# Design review: a minibinder against UPF0102 protein AKJ08_1667

The target is AKJ08_1667, a bacterial protein of the UPF0102 family, and the binder is a 69-residue helical miniprotein.

Target sequence: MSRAPARPSERRARGLAAEARAAAWLEEQGWEILDRNHVCRRGEVDIVASKGDTLVFVEVRSRTGTGFGHPLESISFRKRRRVIAAATDWAVRANLLNQRFIRFDVITVIDRGEGEDELHWIEGAFDAEGAC

Starting binder sequence: KLYNKAEIAAIFVDDVITWNKENGEKPEANEPLYEYAKLAVESGLYSPEQQKEAEKYIKEQEALFKALQ

The site combines a helical surface, including Ile84, Ala87, Thr88, Ala91 and Val92, with a strand running from Phe101 to Phe104. Target loops add Leu97 and Ala128, while Arg41, Arg42 and Arg81 supply positive charge.

In the starting binder, Leu2 and Tyr3 lie along the target strand. Helix 1 presents Ile8, Ile11 and Phe12 to the largely nonpolar surface, and Asp15, Trp19, Glu22 and the following loop's Glu25 meet the arginines. Helix 2 rests against target Val92 and Leu97.

All structures and binding effects described here are computed predictions, and none is an experimental finding. Each design is made from, and compared with, the best one so far, called the template.

## The arginine-facing stretch of helix 1

When serine in place of Asp15 is modeled, the complex with the target is stabilized. The binder's aspartate forms a salt bridge with target Arg42 and sits against Ile84 and Ala85. Serine holds the same arginine through a hydrogen bond and gives up that packing.

A carboxylate is costly to strip of water beside nonpolar groups, so a small, neutral hydroxyl may satisfy the arginine more cheaply. This design becomes the template.

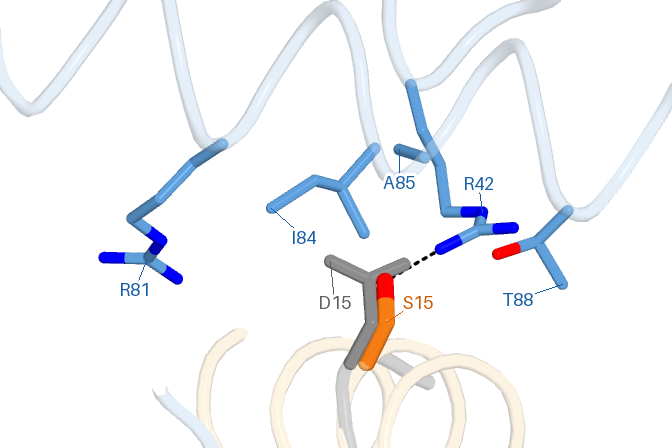
Serine (orange) in place of binder Asp15 (gray), with target residues including Arg42, Ile84 and Ala85 in blue. These views use one predicted model apiece and draw its polar contacts as dashes; some don't hold up in repeat predictions, and the text doesn't count them.

The binder bearing aspartate in place of Glu22 is predicted to engage the target about as tightly as the template does. Both acids form a salt bridge with target Arg81, whose flexible side chain presumably makes up for the shorter reach. Elsewhere, binder Tyr3 picks up packing against target Ile102, with no evident benefit. The template keeps Glu22.

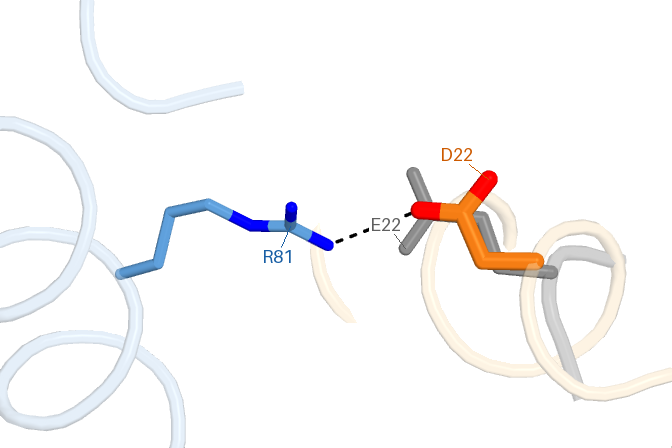
Aspartate in place of binder Glu22, shown with target Arg81.

## The nonpolar surface and its rim

The next design has arginine in place of Lys1, methionine in place of Phe12 and methionine in place of Gln50. Per the model, binding moves sharply downward from the template. At the binder's N terminus, arginine only grazes the same target residues as lysine, while position 50 in helix 3 loses a faint contact with target Gly130.

In helix 1, Met12 still meets target Ala87, Thr88 and Ala91 but lacks the ring's contact with Ile102. That makes it the likeliest cause, although this design alone cannot separate the mutations. None is carried forward.

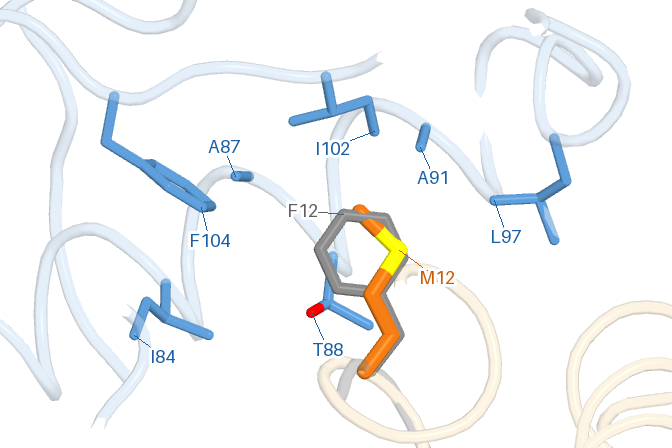
Methionine in place of binder Phe12, with target residues including Ala87, Thr88, Ala91 and Ile102.

Set against the template, methionine in place of Phe12 on its own is computed to be far worse. Again the side chain keeps target Ala87, Thr88 and Ala91 and loses Ile102, this time reaching Leu97 instead. The hydrogen bond from binder Ser15 to target Arg42 also disappears.

This mutation is therefore enough to cause a large loss. A flexible thioether probably cannot fill the space between the target's helix and strand as a broad, rigid ring does. Phe12 stays.

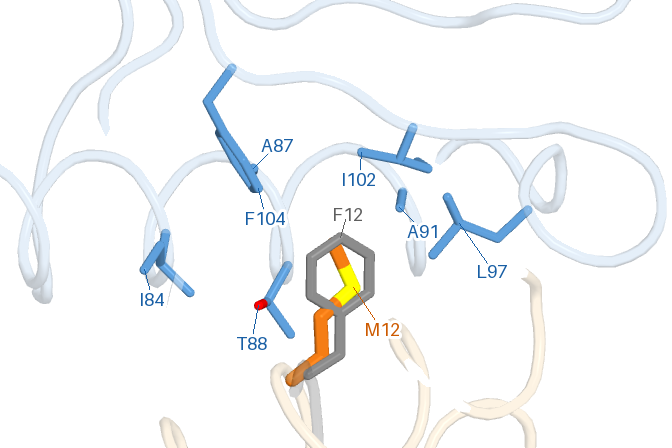
Methionine in place of binder Phe12, with target residues including Thr88, Ala91, Leu97 and Ile102.

With valine in place of Ile8, alanine in place of Val16 and arginine in place of Asn30, the prediction is a far worse binder. In the template, Ile8 lies against target Ile102 and Phe104. Binder Val16 only skims target Arg42 and Thr88, as the binder's loop residue Asn30 does target Val92.

The model cannot place this variant on the target reliably, so there are no new contacts to interpret and no single mutation can be blamed. The template is unchanged.

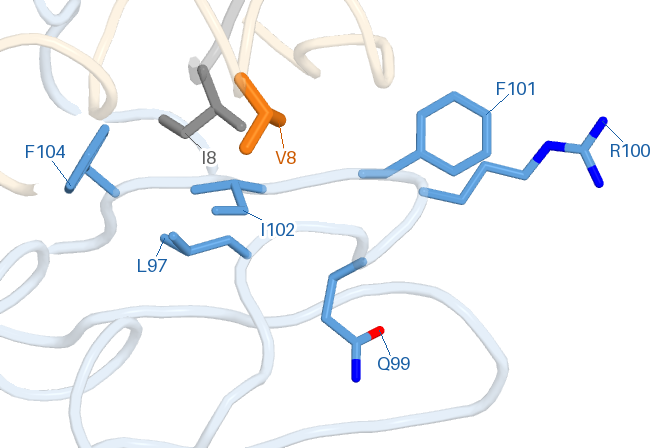
Valine in place of binder Ile8, with target residues including Leu97, Ile102 and Phe104.

Modeling tryptophan in place of Gln50 destabilizes the complex. This helix 3 position stays peripheral, trading a glancing contact with target Gly130 for one with Ala131. Binder Asp14 gains packing against target Ala131, and binder Tyr46 against target Cys132. These contacts do not explain the loss, and the mutation is dropped.

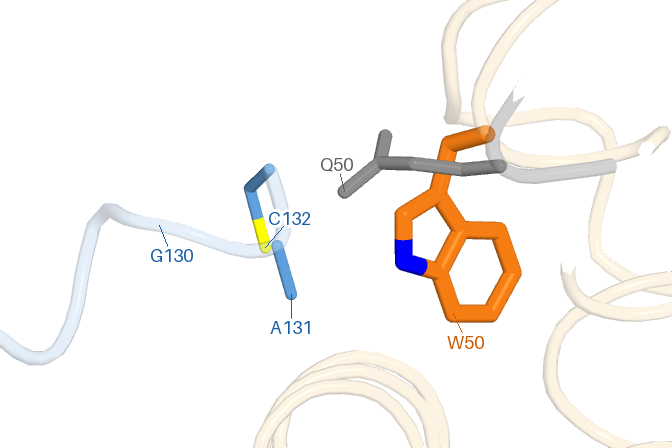
Tryptophan in place of binder Gln50, shown with target Gly130, Ala131 and Cys132.

## Along helices 1 and 2

A binder with arginine in place of Glu22 is expected to hold the target less tightly than the template does. The salt bridge to target Arg81 gives way to a close approach between positive charges. Repulsion is the natural inference, and Glu22 is retained.

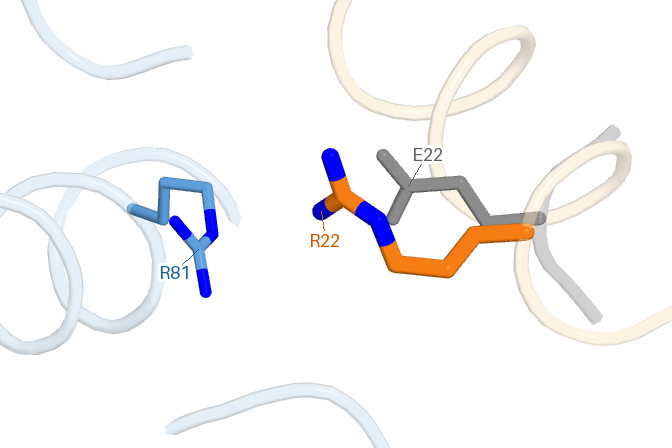
Arginine in place of binder Glu22, shown with target Arg81.

With threonine in place of Ile8, predicted binding moves upward relative to the template. Isoleucine contacts both Ile102 and Phe104 on the target strand, whereas threonine keeps only Ile102. Meanwhile, binder Tyr3 gains packing against Ile102.

The smaller, more polar side chain may let the binder's N-terminal loop settle against the strand, though the contacts do not establish this. Thr8 joins Ser15 in the template.

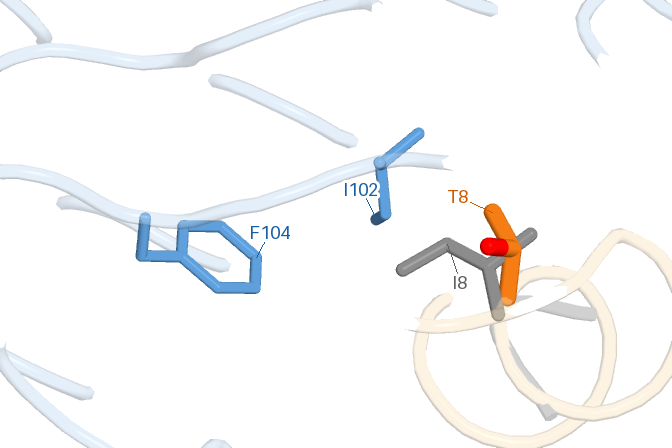
Threonine in place of binder Ile8, shown with target Ile102 and Phe104.

A design combining valine in place of Pro32, aspartate in place of Glu53 and lysine in place of Glu55 is computed to be better than the template. In helix 2, Val32 keeps the proline's contact with target Val92 and extends it to Asn95. Binder positions 53 and 55, in helix 3, have no lasting contact with the target before or after.

The wider packing is a plausible source of the gain, but the helix 3 mutations could act through the binder's fold or overall charge. Their effects are not separated, and all three enter the template.

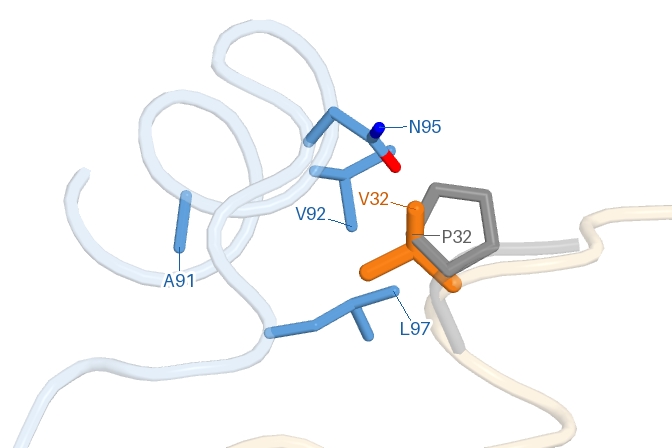
Valine in place of binder Pro32, shown with target Ala91, Val92, Asn95 and Leu97.

Glutamine in place of Glu22 is probably a neutral change, according to the model. A hydrogen bond to target Arg81 replaces the salt bridge, and binder Tyr3 loses the hydrogen bond it makes to target Asp127 in the current template.

Together with the aspartate and arginine designs, this suggests that Arg81 accepts either an acid or a neutral polar partner, but disfavors a like charge. The template stays as it is.

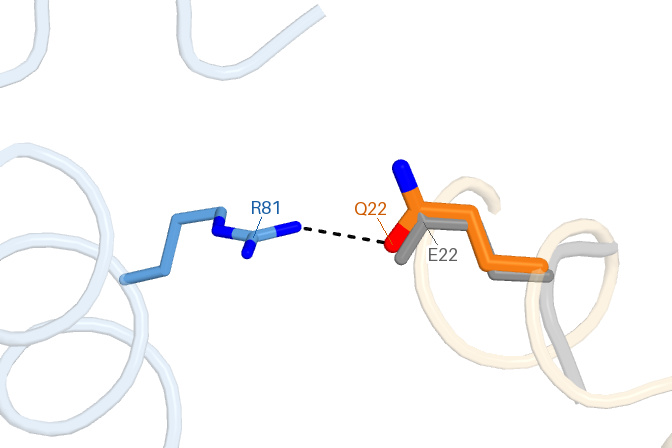
Glutamine in place of binder Glu22, shown with target Arg81.

When tyrosine in place of Val16 is modeled, the complex becomes less stable. Valine lightly brushes target Arg42 and Thr88, and the much larger tyrosine brushes only Arg42. The hydrogen bonds from binder Ser15 to target Arg42 and from binder Tyr3 to target Asp127 are both lost. The ring may disturb the neighboring serine's interaction while adding no useful packing, and Val16 is kept.

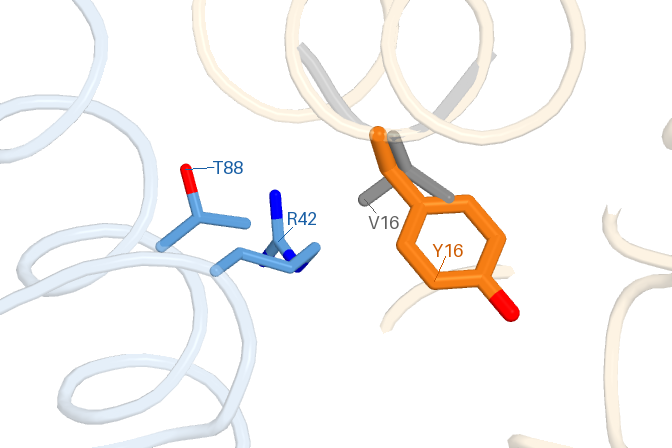
Tyrosine in place of binder Val16, shown with target Arg42 and Thr88.

The binder carrying glutamine in place of Phe12 is predicted to engage the target far less tightly than the template does. Phenylalanine spans target Ala87, Thr88, Ala91 and Ile102, but with glutamine no dependable bound arrangement emerges.

A polar amide is likely a poor match for this mostly nonpolar surface. Since methionine also fares badly, the ring's shape seems to matter along with its hydrophobicity. The template keeps Phe12.

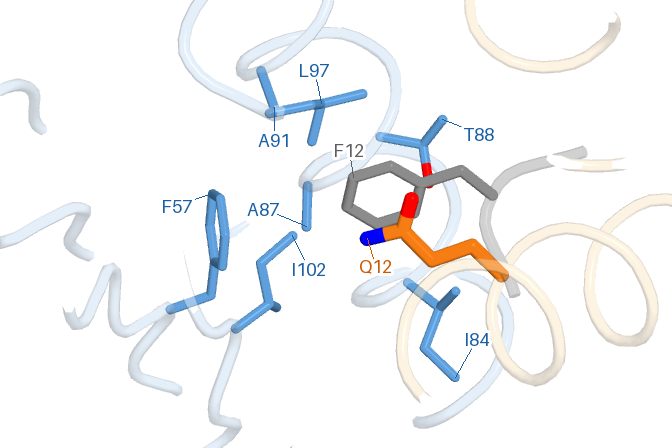
Glutamine in place of binder Phe12, with target residues including Phe57, Ala87, Thr88, Ala91 and Ile102.

## Helix 1 and its flanking loops

Per the model, valine in place of Tyr3 sends binding far below that of the template. From the N-terminal loop, tyrosine pairs its backbone with that of target Ile102 and lays its ring against Ile102 and Phe104. It also hydrogen-bonds to target Asp127 and the backbone of Ala128.

The variant's position on the target is too uncertain to give contacts. Valine has neither the ring's reach nor its hydroxyl, so the loop plausibly loses its anchor. Tyr3 remains.

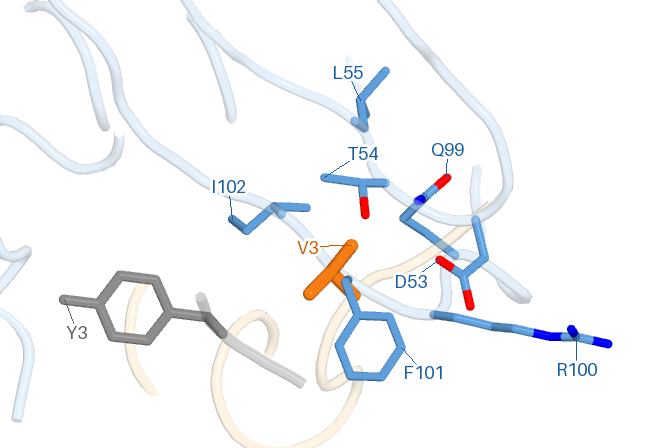
Valine in place of binder Tyr3, laid onto the template's pose, with target residues including Thr54, Phe101 and Ile102.

Compared with the template, glutamine in place of Glu25 is computed to be worse. In the loop after helix 1, glutamate forms a salt bridge with target Arg41, which glutamine hardly contacts. The bond from binder Tyr3 to target Asp127 also goes, but that happens without penalty when glutamine occupies position 22.

The lost charge pair is thus the likelier cause, and the same acid-to-amide mutation appears to have different costs at different arginines. Glu25 is retained.

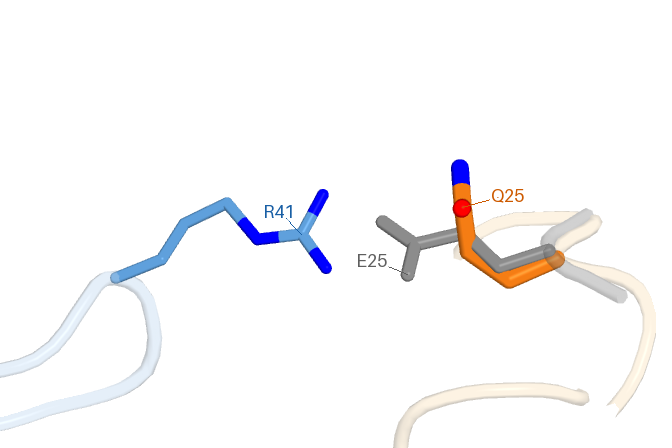
Glutamine in place of binder Glu25, shown with target Arg41.

Phenylalanine in place of Ile11 is expected to give a far worse binder. From helix 1, isoleucine fits against target Ala128 and Ala131. The ring keeps Ala128 but exchanges Ala131 for Phe104. Over in helix 2, binder Val32 loses its packing with target Asn95, and binder Tyr36 its packing with target Leu96.

Those remote losses suggest that the bulkier side chain shifts the way the whole binder sits. The mutation is not adopted.

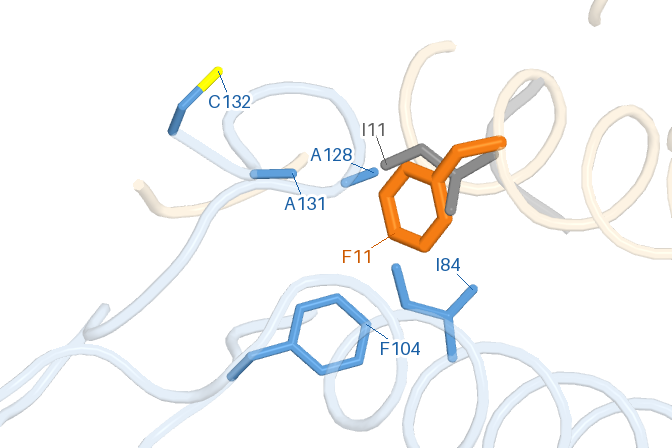
Phenylalanine in place of binder Ile11, with target residues including Phe104, Ala128 and Ala131.

When tyrosine in place of Trp19 is modeled, the stability of the complex is essentially unaffected. Either ring lies against target Arg42 from helix 1, so the smaller aromatic face seems sufficient. The bond from binder Tyr3 to target Asp127 is again lost at no clear cost. The template keeps Trp19.

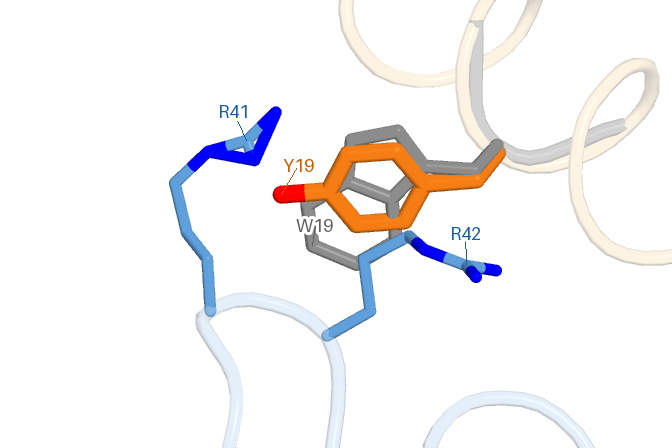
Tyrosine in place of binder Trp19, shown with target Arg41 and Arg42.

## The whole interface

The best design overall has threonine in place of Ile8, serine in place of Asp15, valine in place of Pro32, aspartate in place of Glu53 and lysine in place of Glu55. It is predicted to bind far better than the starting binder, and its interface is modeled with confidence.

Final binder sequence: KLYNKAETAAIFVDSVITWNKENGEKPEANEVLYEYAKLAVESGLYSPEQQKDAKKYIKEQEALFKALQ

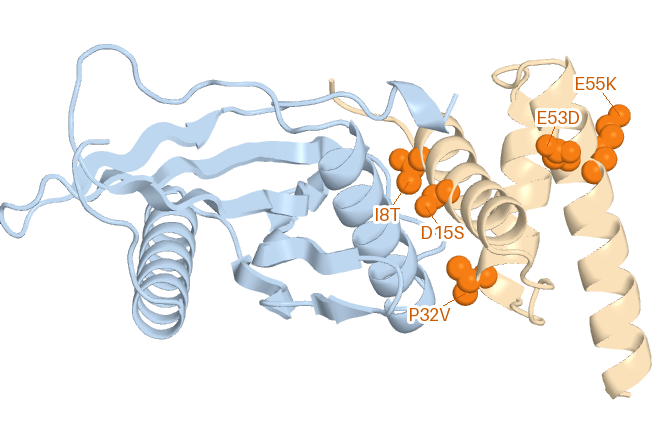
The final complex, with the target in pale blue, the binder in pale orange and the side chains that differ from the start as orange spheres.

The predictions favor a binder anchored by Tyr3 on the target strand, Phe12 between the target's helix and strand, and an aliphatic Ile11 against target Ala128 and Ala131. Beside these anchors they prefer small hydroxyl side chains, with Thr8 at target Ile102 and Ser15 at target Arg42. Binder Val32, Leu33 and Tyr36 cover target Val92 and the loop after it, although the support for Val32 comes only from a combined design.

Facing the target's arginines, the predictions favor an acid at binder position 25, accept tryptophan or tyrosine at 19, and allow an acid or glutamine at 22. They disfavor a positive charge at 22, bulky aromatics at 11, 16 or 50, and the loss of the ring at 3 or 12.